# Fitting a nanobody to the helix and strand surface of a monooxygenase

A site that mixes nonpolar and charged side chains poses a chemical problem: a binder must cover the hydrophobic surface without stripping water from charges that it cannot pair. This site, on a monooxygenase from Actinomycetes, set phenylalanine, valine and proline among glutamates and arginines, where helices meet strands. The binder was a nanobody (VHH). Every structure here was computed, and every statement about binding was inferred from those models rather than measured.

Target sequence: MSVEDTPDASEITFVNRFTVHAEPEEFERVFADTAAFMTRQPGFVQHTLVRHAVKPDSYVNIARWRSEADLQLAVRQPEFQAHAAVLRTVSTSEPNVYRPVQERVSGGDGPGGR

Starting nanobody: QVQLVETGGGLVQPGGSLRLSCAASGFTFSNSAMGWARQVPGKGLEWVSRILYYIFIYYQDSVKGRFTISRDNAKSTVYLQMNSLKPEDTAVYYCAKLQSYDEMENALWGQGTQVTVSS

Predicted structure:
């Protein structure tokens, strides 16, 4: 395993695959309310919600957290539980937790450049 | 080194309740997905319920509203509360430590506990 470009050892990537049972626009609105809560939580780094290029009912949320403990504290809050209940009315989810081992960004044009 | 020990099985009449427990050791319990699967006589192994952390929970349709999965991270224990039991719930119930939330083939299993629902 290369130690070059190794992310923070405590950081995790939370990947949640959704099968959507309602209109995509309704799911996206419900998800946005949940995301607004999560982005305010200690330890949240970033997320990207993606839709399968072909299957309109298949989505994946890819979220980075500074630690698994931070994620666990966030999801135990009553407000998250309320959001999760609404999400369950429009989707089924399959969550998994990953540890980052490599990370790249476009770095050739980084600081001070394009 | 991973050890999963199920308890709480037995014989119960239709409509009765049982609570299964699975004591876990040999791994970091709090960040592991856990589950219950069952082997119905003459059928393959099927997921009953799965849990990640305290809130990401799956139930198969046939048990929704009757079964409740829970966990106690301080005791490294996962539970299955089974209410309104039916004869078709008769099976060997296995505790599982999941490597991936929905992946059965790489799960680590306990020895199982028999649940028999019969008059």
């Amino acid at each position: 395993m290369s130690v070059e470009d190794t992310p923070d050892a405590s950081e995790i990537t939370f990947v949640n695959r959704f099968t959507v049972h309602a209109e995509p626009e309704e799911f996206e609105r419900v998800f946005a309310d949940t995301a607004a809560f999560m982005t305010r939580q200690p330890g949240f780094v970033q997320h990207t919600l993606v839709r399968h290029a072909v299957k309109p009912d298949s989505y994946v949320n890819i979220a980075r957290w500074r630690s698994e403990a931070d994620l666990q504290l966030a999801v135990r809050q009553p407000e998250f539980q309320a959001h999760a209940a609404v999400l369950r009315t429009v989707s089924t989810s399959e969550p998994n937790v990953y540890r980052p081992v490599q990370e790249r960004v476009s770095g050739g044009d980084g600081p001070g450049g394009r | 080194q991973v050890q999963l020990v199920e308890t709480g099985g037995g014989l119960v009449q239709p409509g009765g309740s049982l609570r299964l427990s699975c004591a876990a050791s040999g791994f970091t319990f709090s960040n592991s997905a856990m589950g219950w699967a069952r082997q119905v006589p003459g059928k393959g192994l099927e997921w009953v319920s799965r849990i990640l952390y305290y809130i990401f929970i799956y139930y198969q349709d046939s048990v929704k509203g009757r079964f409740t999965i829970s966990r106690d991270n301080a005791k490294s224990t996962v539970y299955l509360q089974m209410n309104s039991l039916k004869p078709e719930d008769t099976a060997v119930y296995y505790c599982a430590k999941l490597q991936s939330y929905d992946e059965m083939e790489n799960a680590l299993w306990g020895q199982g506990t028999q649940v028999t629902v019969s008059s």

Numbering is sequential along each chain and follows no antibody scheme. At the start, the nanobody's CDR2 loop lay mainly against the target's helical surface, CDR3 met the strand at target E94 to N96, and CDR1 touched target E68. All substitutions were in the nanobody, and each mutant was made from, and compared with, the best design so far.

## 1. L52M and F56N

Together, L52M and F56N in CDR2 were expected to reduce affinity. L52 had rested on target P95, and F56 against target F14, V75, F80 and P95. The mutant could not be placed reliably on the target. Asparagine is a poor chemical match for so nonpolar a patch, but its effect was not separated from that of methionine.

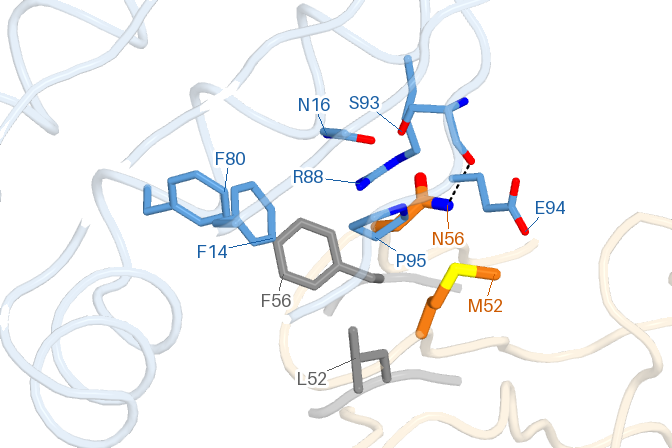
F56N and L52M near target F14, F80 and P95, with old side chains in gray, new ones in orange and target residues in blue. Here and below, any dashes link polar atoms that lie close in one sampled model; only those that persist from model to model count as bonds in the text.

## 2. Y53F and Y101R

The mutant carrying Y53F in CDR2 and Y101R in CDR3 underperformed in silico. Y53 had hydrogen-bonded to target E68 and lain against L71, Q72, V75 and V97, while Y101 had covered target E94 and P95. No dependable binding mode emerged. Losing either the hydroxyl at 53 or the ring at 101 could have been responsible.

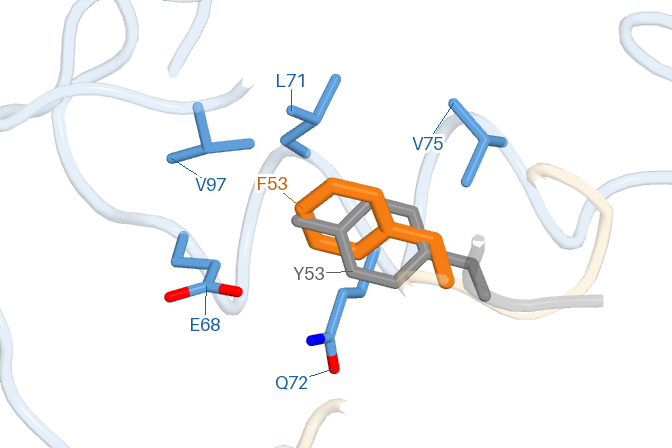
Y53F among target E68, L71, Q72, V75 and V97.

## 3. Y53T and I55W

Combining Y53T with I55W in CDR2 gave a predicted loss. Threonine lacks the reach of the Y53 ring, and tryptophan needs more room than I55 had occupied against target V75, F80 and Q81. The modelled complex was too uncertain to tell these explanations apart.

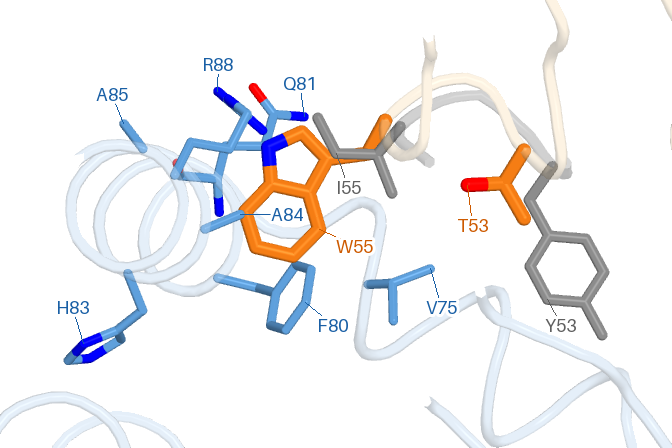
I55W and Y53T laid onto the earlier design's pose, with target V75, F80, Q81 and A84.

## 4. Y54R

On its own, Y54R in CDR2 was predicted to impair binding. Y54 had leaned on target R76, and the mutant found no convincing position. An aromatic ring can lie favorably against arginine, whereas a second positive charge would probably be repelled.

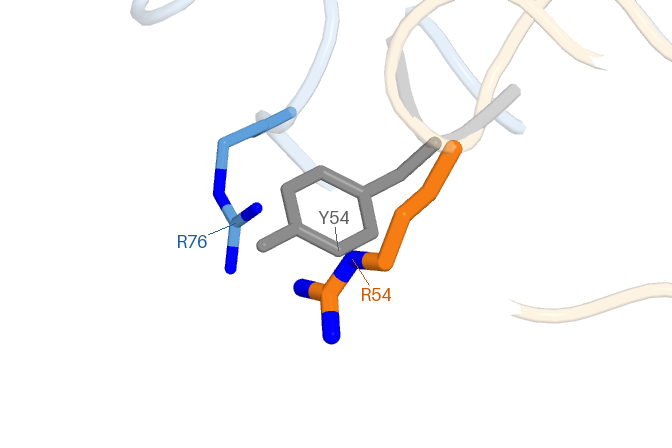
Y54R laid onto the earlier design's pose, beside target R76.

## 5. L52Q and Y101A

With L52Q and Y101A, the nanobody was expected to be a weaker binder. Both original side chains had touched target P95, and without them the placement became uncertain. A polar glutamine and a short alanine plausibly left the proline poorly covered.

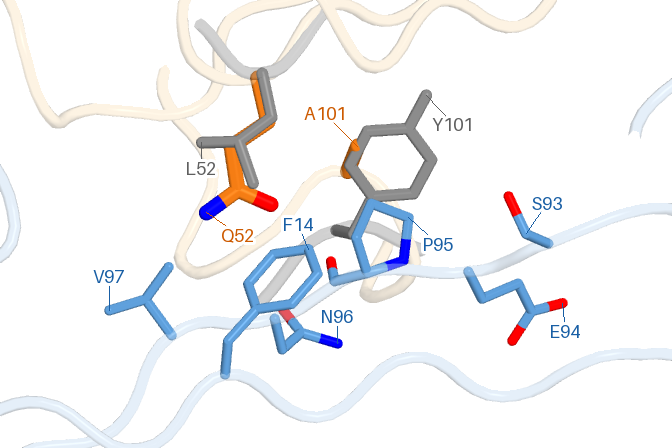
Y101A and L52Q laid onto the earlier design's pose, near target E94, P95 and N96.

## 6. Y53T and S100D

Pairing Y53T with S100D in CDR3 was expected to reduce affinity, so the starting nanobody remained the best design so far. S100 had hydrogen-bonded to target N96. The mutant, which had no reliable fit, both lost the Y53 ring and added negative charge to a loop facing target E94. Either may have mattered.

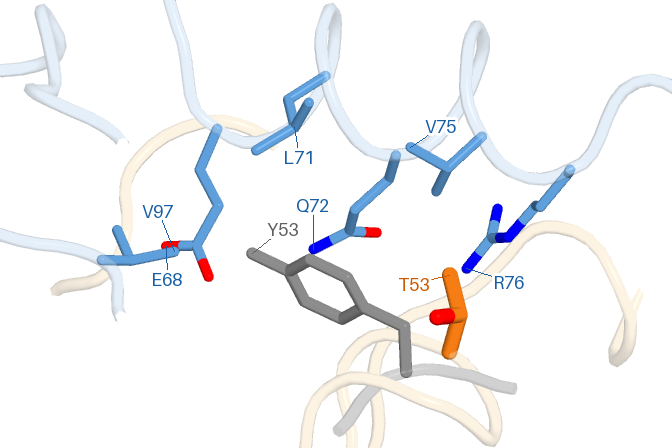
Y53T with target E68, L71, Q72, V75 and V97.

## 7. Y101W and E103D

Y101W and E103D, both in CDR3, produced a large predicted gain and were carried forward. W101 covered target E94 and P95 as tyrosine had, though without the backbone hydrogen bond to N96. Residue 103 made no lasting target contact in either form. Elsewhere, nanobody I57 gained contact with target R88, and F56 lost contact with target V75 and F80. The broader indole ring may have covered the strand better, but an indirect contribution from D103 could not be excluded.

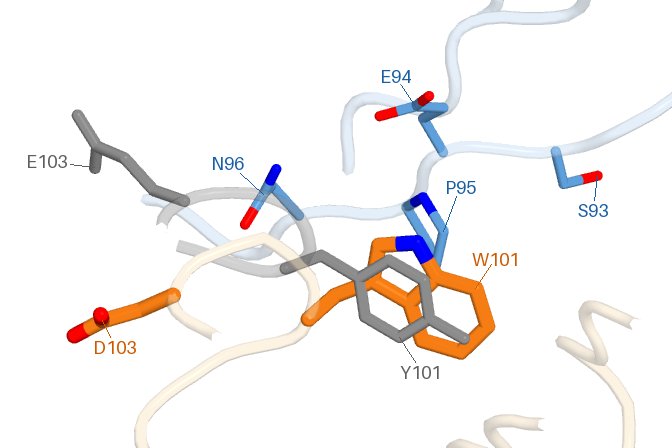
Y101W and E103D with target S93, E94, P95 and N96.

## 8. I55P and W101L

Introducing I55P and W101L was predicted to impair binding severely. In the best design so far, I55 touched target V75, F80, Q81 and A84 and made a backbone hydrogen bond to R88. Proline restricts the backbone, and leucine offers target E94 and P95 less surface than tryptophan. Either could explain why no credible complex formed in the model.

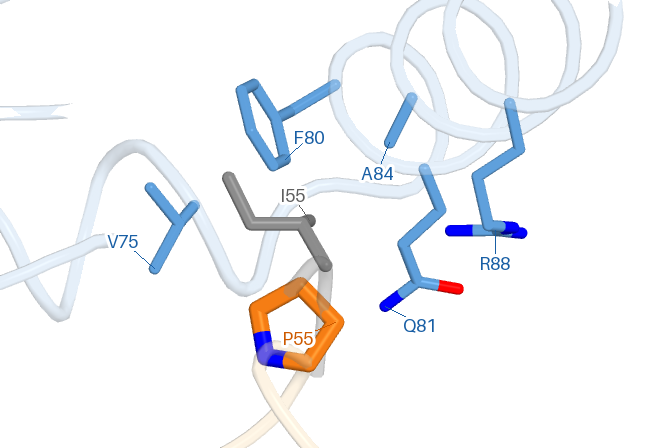
I55P near target V75, F80, Q81, A84 and R88.

## 9. D102A

D102A in CDR3 was expected to enhance affinity and joined the best design so far. D102 had only grazed target N96, whereas A102 settled against target E94. Nanobody Y54 also gained contact with target V75. A neutral methyl group probably approached the glutamate more easily than another carboxylate could.

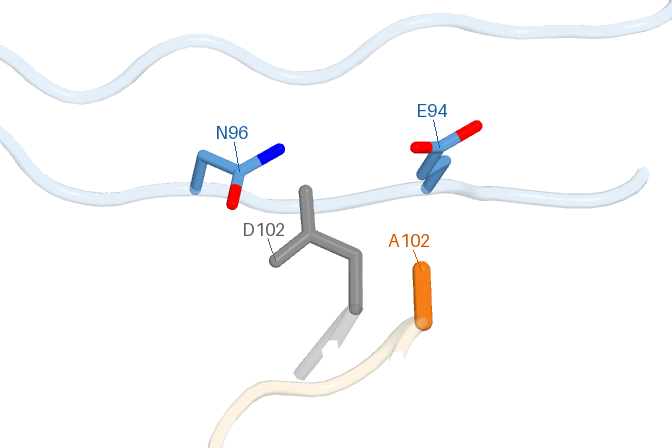
D102A beside target E94 and N96.

## 10. Y53R and I57L

The CDR2 pair Y53R and I57L brought a large predicted loss. Y53 had sat among target F14, L71, Q72 and V97 while hydrogen-bonding to E68, and I57 had touched target R88. The new contacts could not be trusted. Arginine might pair with E68 but would suit its nonpolar neighbors poorly, and leucine's different branching may also have counted.

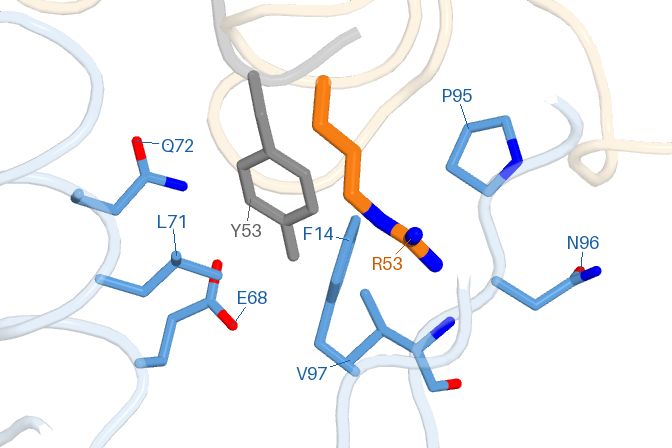
Y53R laid onto the earlier design's pose, among target F14, E68, L71, Q72 and V97.

## 11. I55A and A102D

The mutant with I55A and A102D outperformed in silico and became the best design so far. A55 kept contact with target V75 and F80 but gave up Q81, A84 and the backbone bond to R88. The restored D102 had no stable partner on the target. Nanobody F56 regained target V75 and F80, and Y53 exchanged target F14 for V75. Meanwhile, Y54 left target V75, and S30 lost a backbone hydrogen bond to target Q72.

This design differed from mutant 7 only by I55A, so its advance over that design pointed to the alanine. A smaller side chain may have let the neighboring rings settle closer to the target.

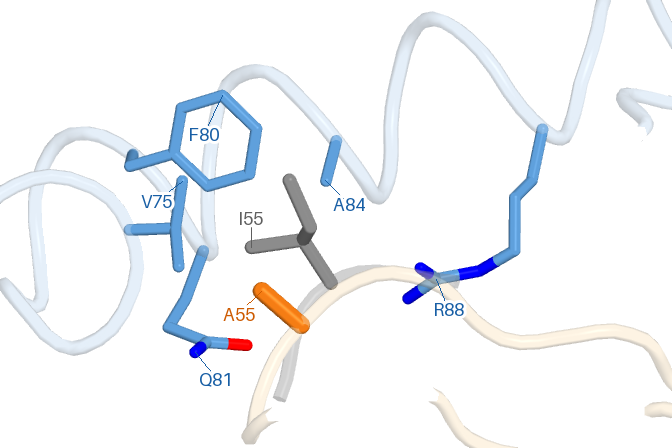
I55A with target V75, F80, Q81, A84 and R88.

## 12. A55W

A55W was expected to make a much weaker binder. Alanine had fitted against target V75 and F80, and with tryptophan the nanobody had no well-defined placement. The indole was probably too bulky for a space that had accepted alanine and isoleucine.

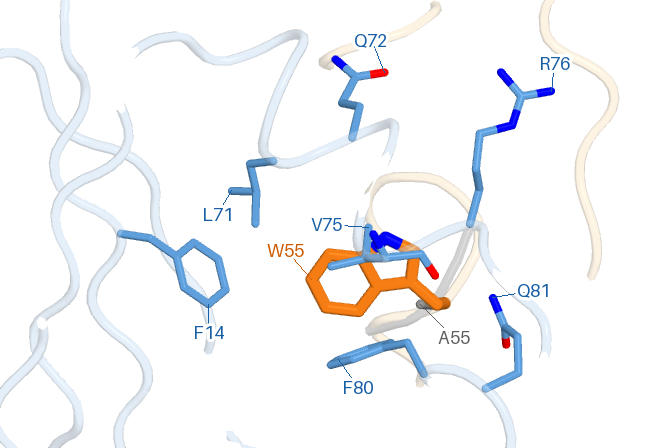
A55W laid onto the earlier design's pose, near target V75, F80 and Q81.

## 13. S30L

In CDR1, S30L underperformed in silico. Serine had just brushed target Q72, and leucine made fuller contact with it, so the contacts alone did not explain the loss. A hydrophobic group may have been poorly suited to this polar spot.

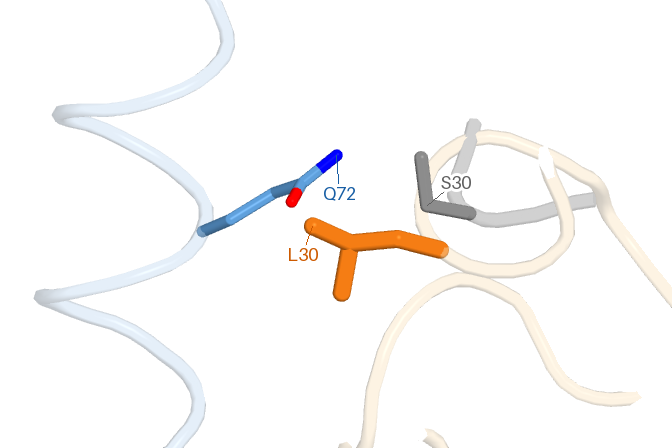
S30L beside target Q72.

## 14. I57T

The single substitution I57T was expected to reduce affinity sharply. I57 had lain against target R88, and the mutant could not be positioned with confidence. Threonine is also branched, but shorter and polar, which suggested that nonpolar contact along the arginine side chain mattered.

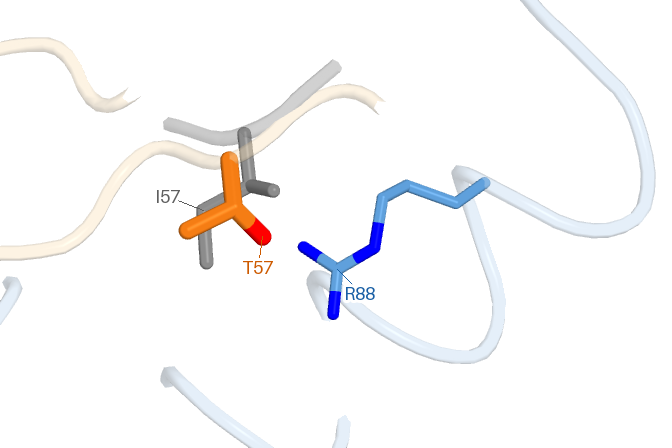
I57T laid onto the earlier design's pose, beside target R88.

## 15. A55S

A55S led to a large predicted loss. The alanine methyl had faced target V75 and F80, and serine left the binding mode unresolved. Size was an unlikely cause, since the larger isoleucine had been tolerated. More probably, burying a hydroxyl against nonpolar side chains was costly.

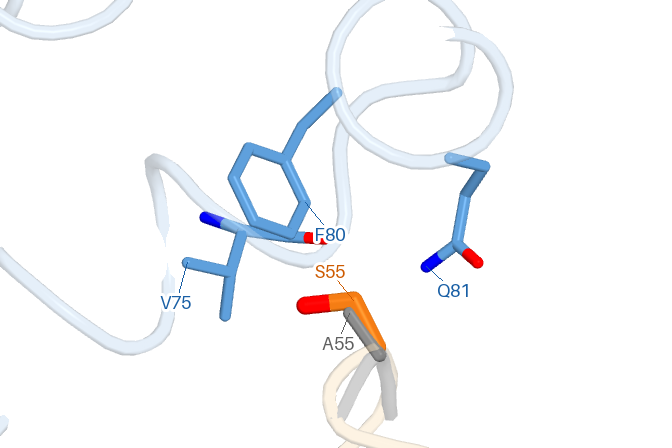
A55S laid onto the earlier design's pose, with target V75, F80 and Q81.

## 16. G26A and F27T

G26A with F27T in CDR1 was predicted to impair binding. Neither position held a steady contact with the target before or after, so the interface offered no direct explanation. The substitutions may have altered the loop's shape or internal support.

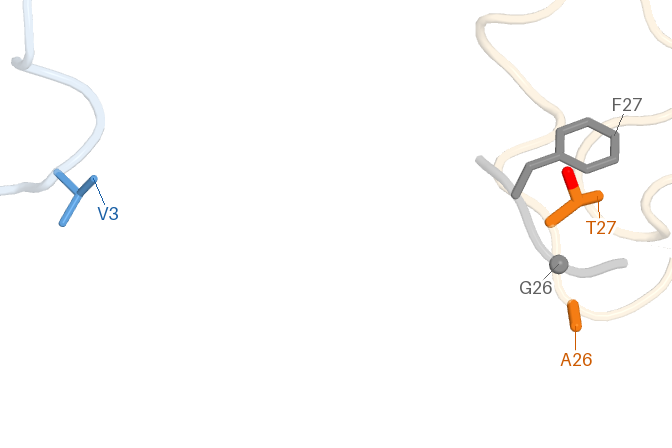
F27T and G26A with target V3.

## 17. N31T and F56L

The mutant combining N31T in CDR1 with F56L underperformed by a wide margin in silico. N31 had touched target E68, and F56 had spanned target F14, V75, F80 and P95. No trustworthy arrangement replaced these contacts. Leucine may have been too small to bridge the patch, although N31T could have shared the blame.

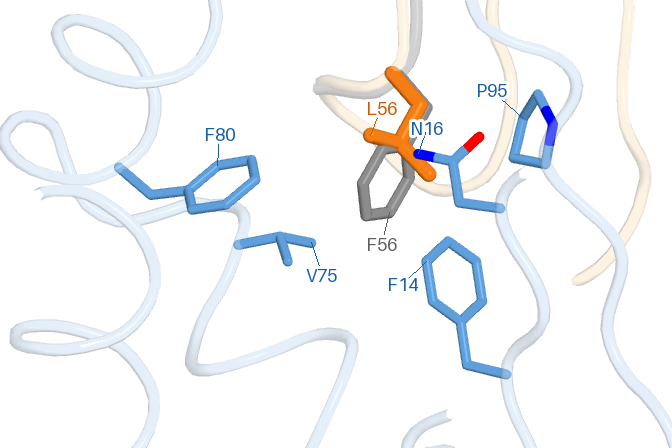
F56L laid onto the earlier design's pose, among target F14, V75, F80 and P95.

## 18. G26A and W101K

A far weaker binder was expected from G26A plus W101K. G26 had no lasting target contact, whereas W101 had covered target E94 and P95 and hydrogen-bonded to the backbone of S93. The mutant's orientation was uncertain. Lysine could complement the charge of E94 but cannot reproduce a flat indole, a plausible cause that was not tested apart from G26A.

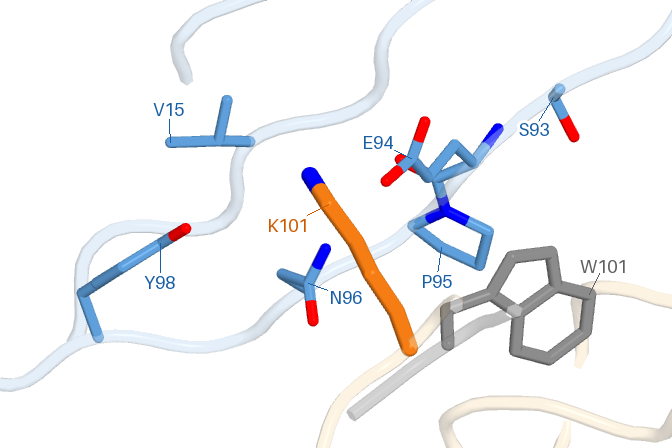
W101K laid onto the earlier design's pose, near target S93, E94, P95 and N96.

## 19. Y53S and I57Y

Together, Y53S and I57Y were predicted to impair binding greatly. Serine removed the ring that had reached target E68, L71, Q72, V75 and V97, while tyrosine added bulk where I57 had met target R88. With no reliable model of the complex, their shares remained unknown.

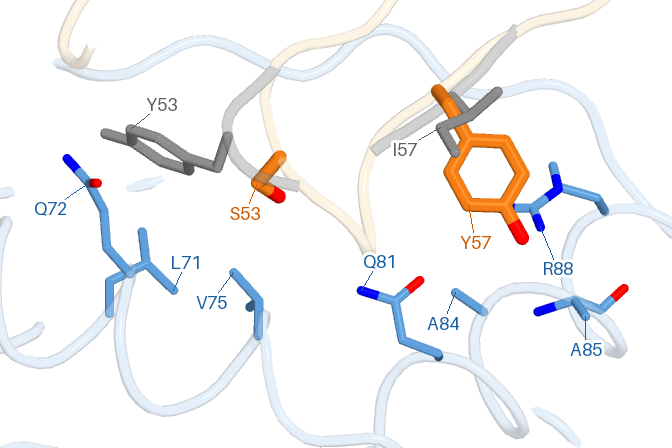
Y53S and I57Y laid onto the earlier design's pose, with target L71, Q72, V75 and R88.

## The best design and what the predictions favored

Mutant 11 was the best overall. It differed from the start by I55A, Y101W and E103D, had a confidently modelled interface, and was expected to be a much stronger binder.

Final nanobody: QVQLVETGGGLVQPGGSLRLSCAASGFTFSNSAMGWARQVPGKGLEWVSRILYYAFIYYQDSVKGRFTISRDNAKSTVYLQMNSLKPEDTAVYYCAKLQSWDDMENALWGQGTQVTVSS

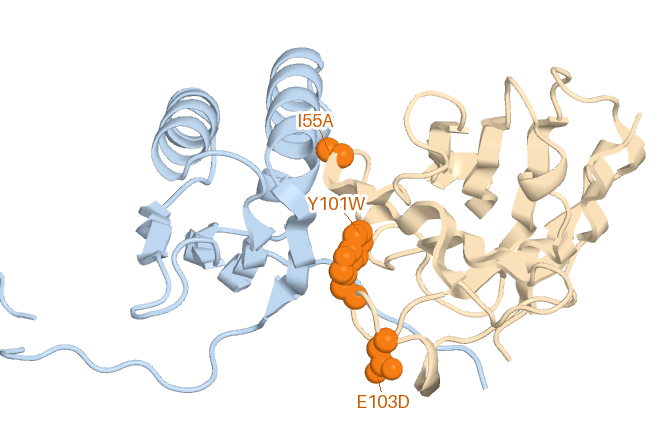
The whole final complex, with the target in pale blue, the nanobody in pale orange and side chains that differ from the start as orange spheres.

The predictions favored an interface carried by aromatic and nonpolar side chains in CDR2. Y53 supplied a ring for target L71, V75 and V97 and a hydrogen bond to E68, while F56 bridged target F14, V75, F80 and P95. Position 55 did best with a small nonpolar side chain. The target's arginines were met by uncharged partners, R76 by Y54 and R88 by I57. In CDR3, the favored designs placed tryptophan at 101, over target E94 and P95. Nanobody N31, L52 and Y58 completed the interface at target E68, P95 and T92, respectively.

Single substitutions argued against positive charge at 54, great bulk or polarity at 55, a short polar residue at 57 and leucine at 30. Paired substitutions argued, less directly, against replacing Y53 or F56, removing the ring at 101, or disturbing G26 and F27.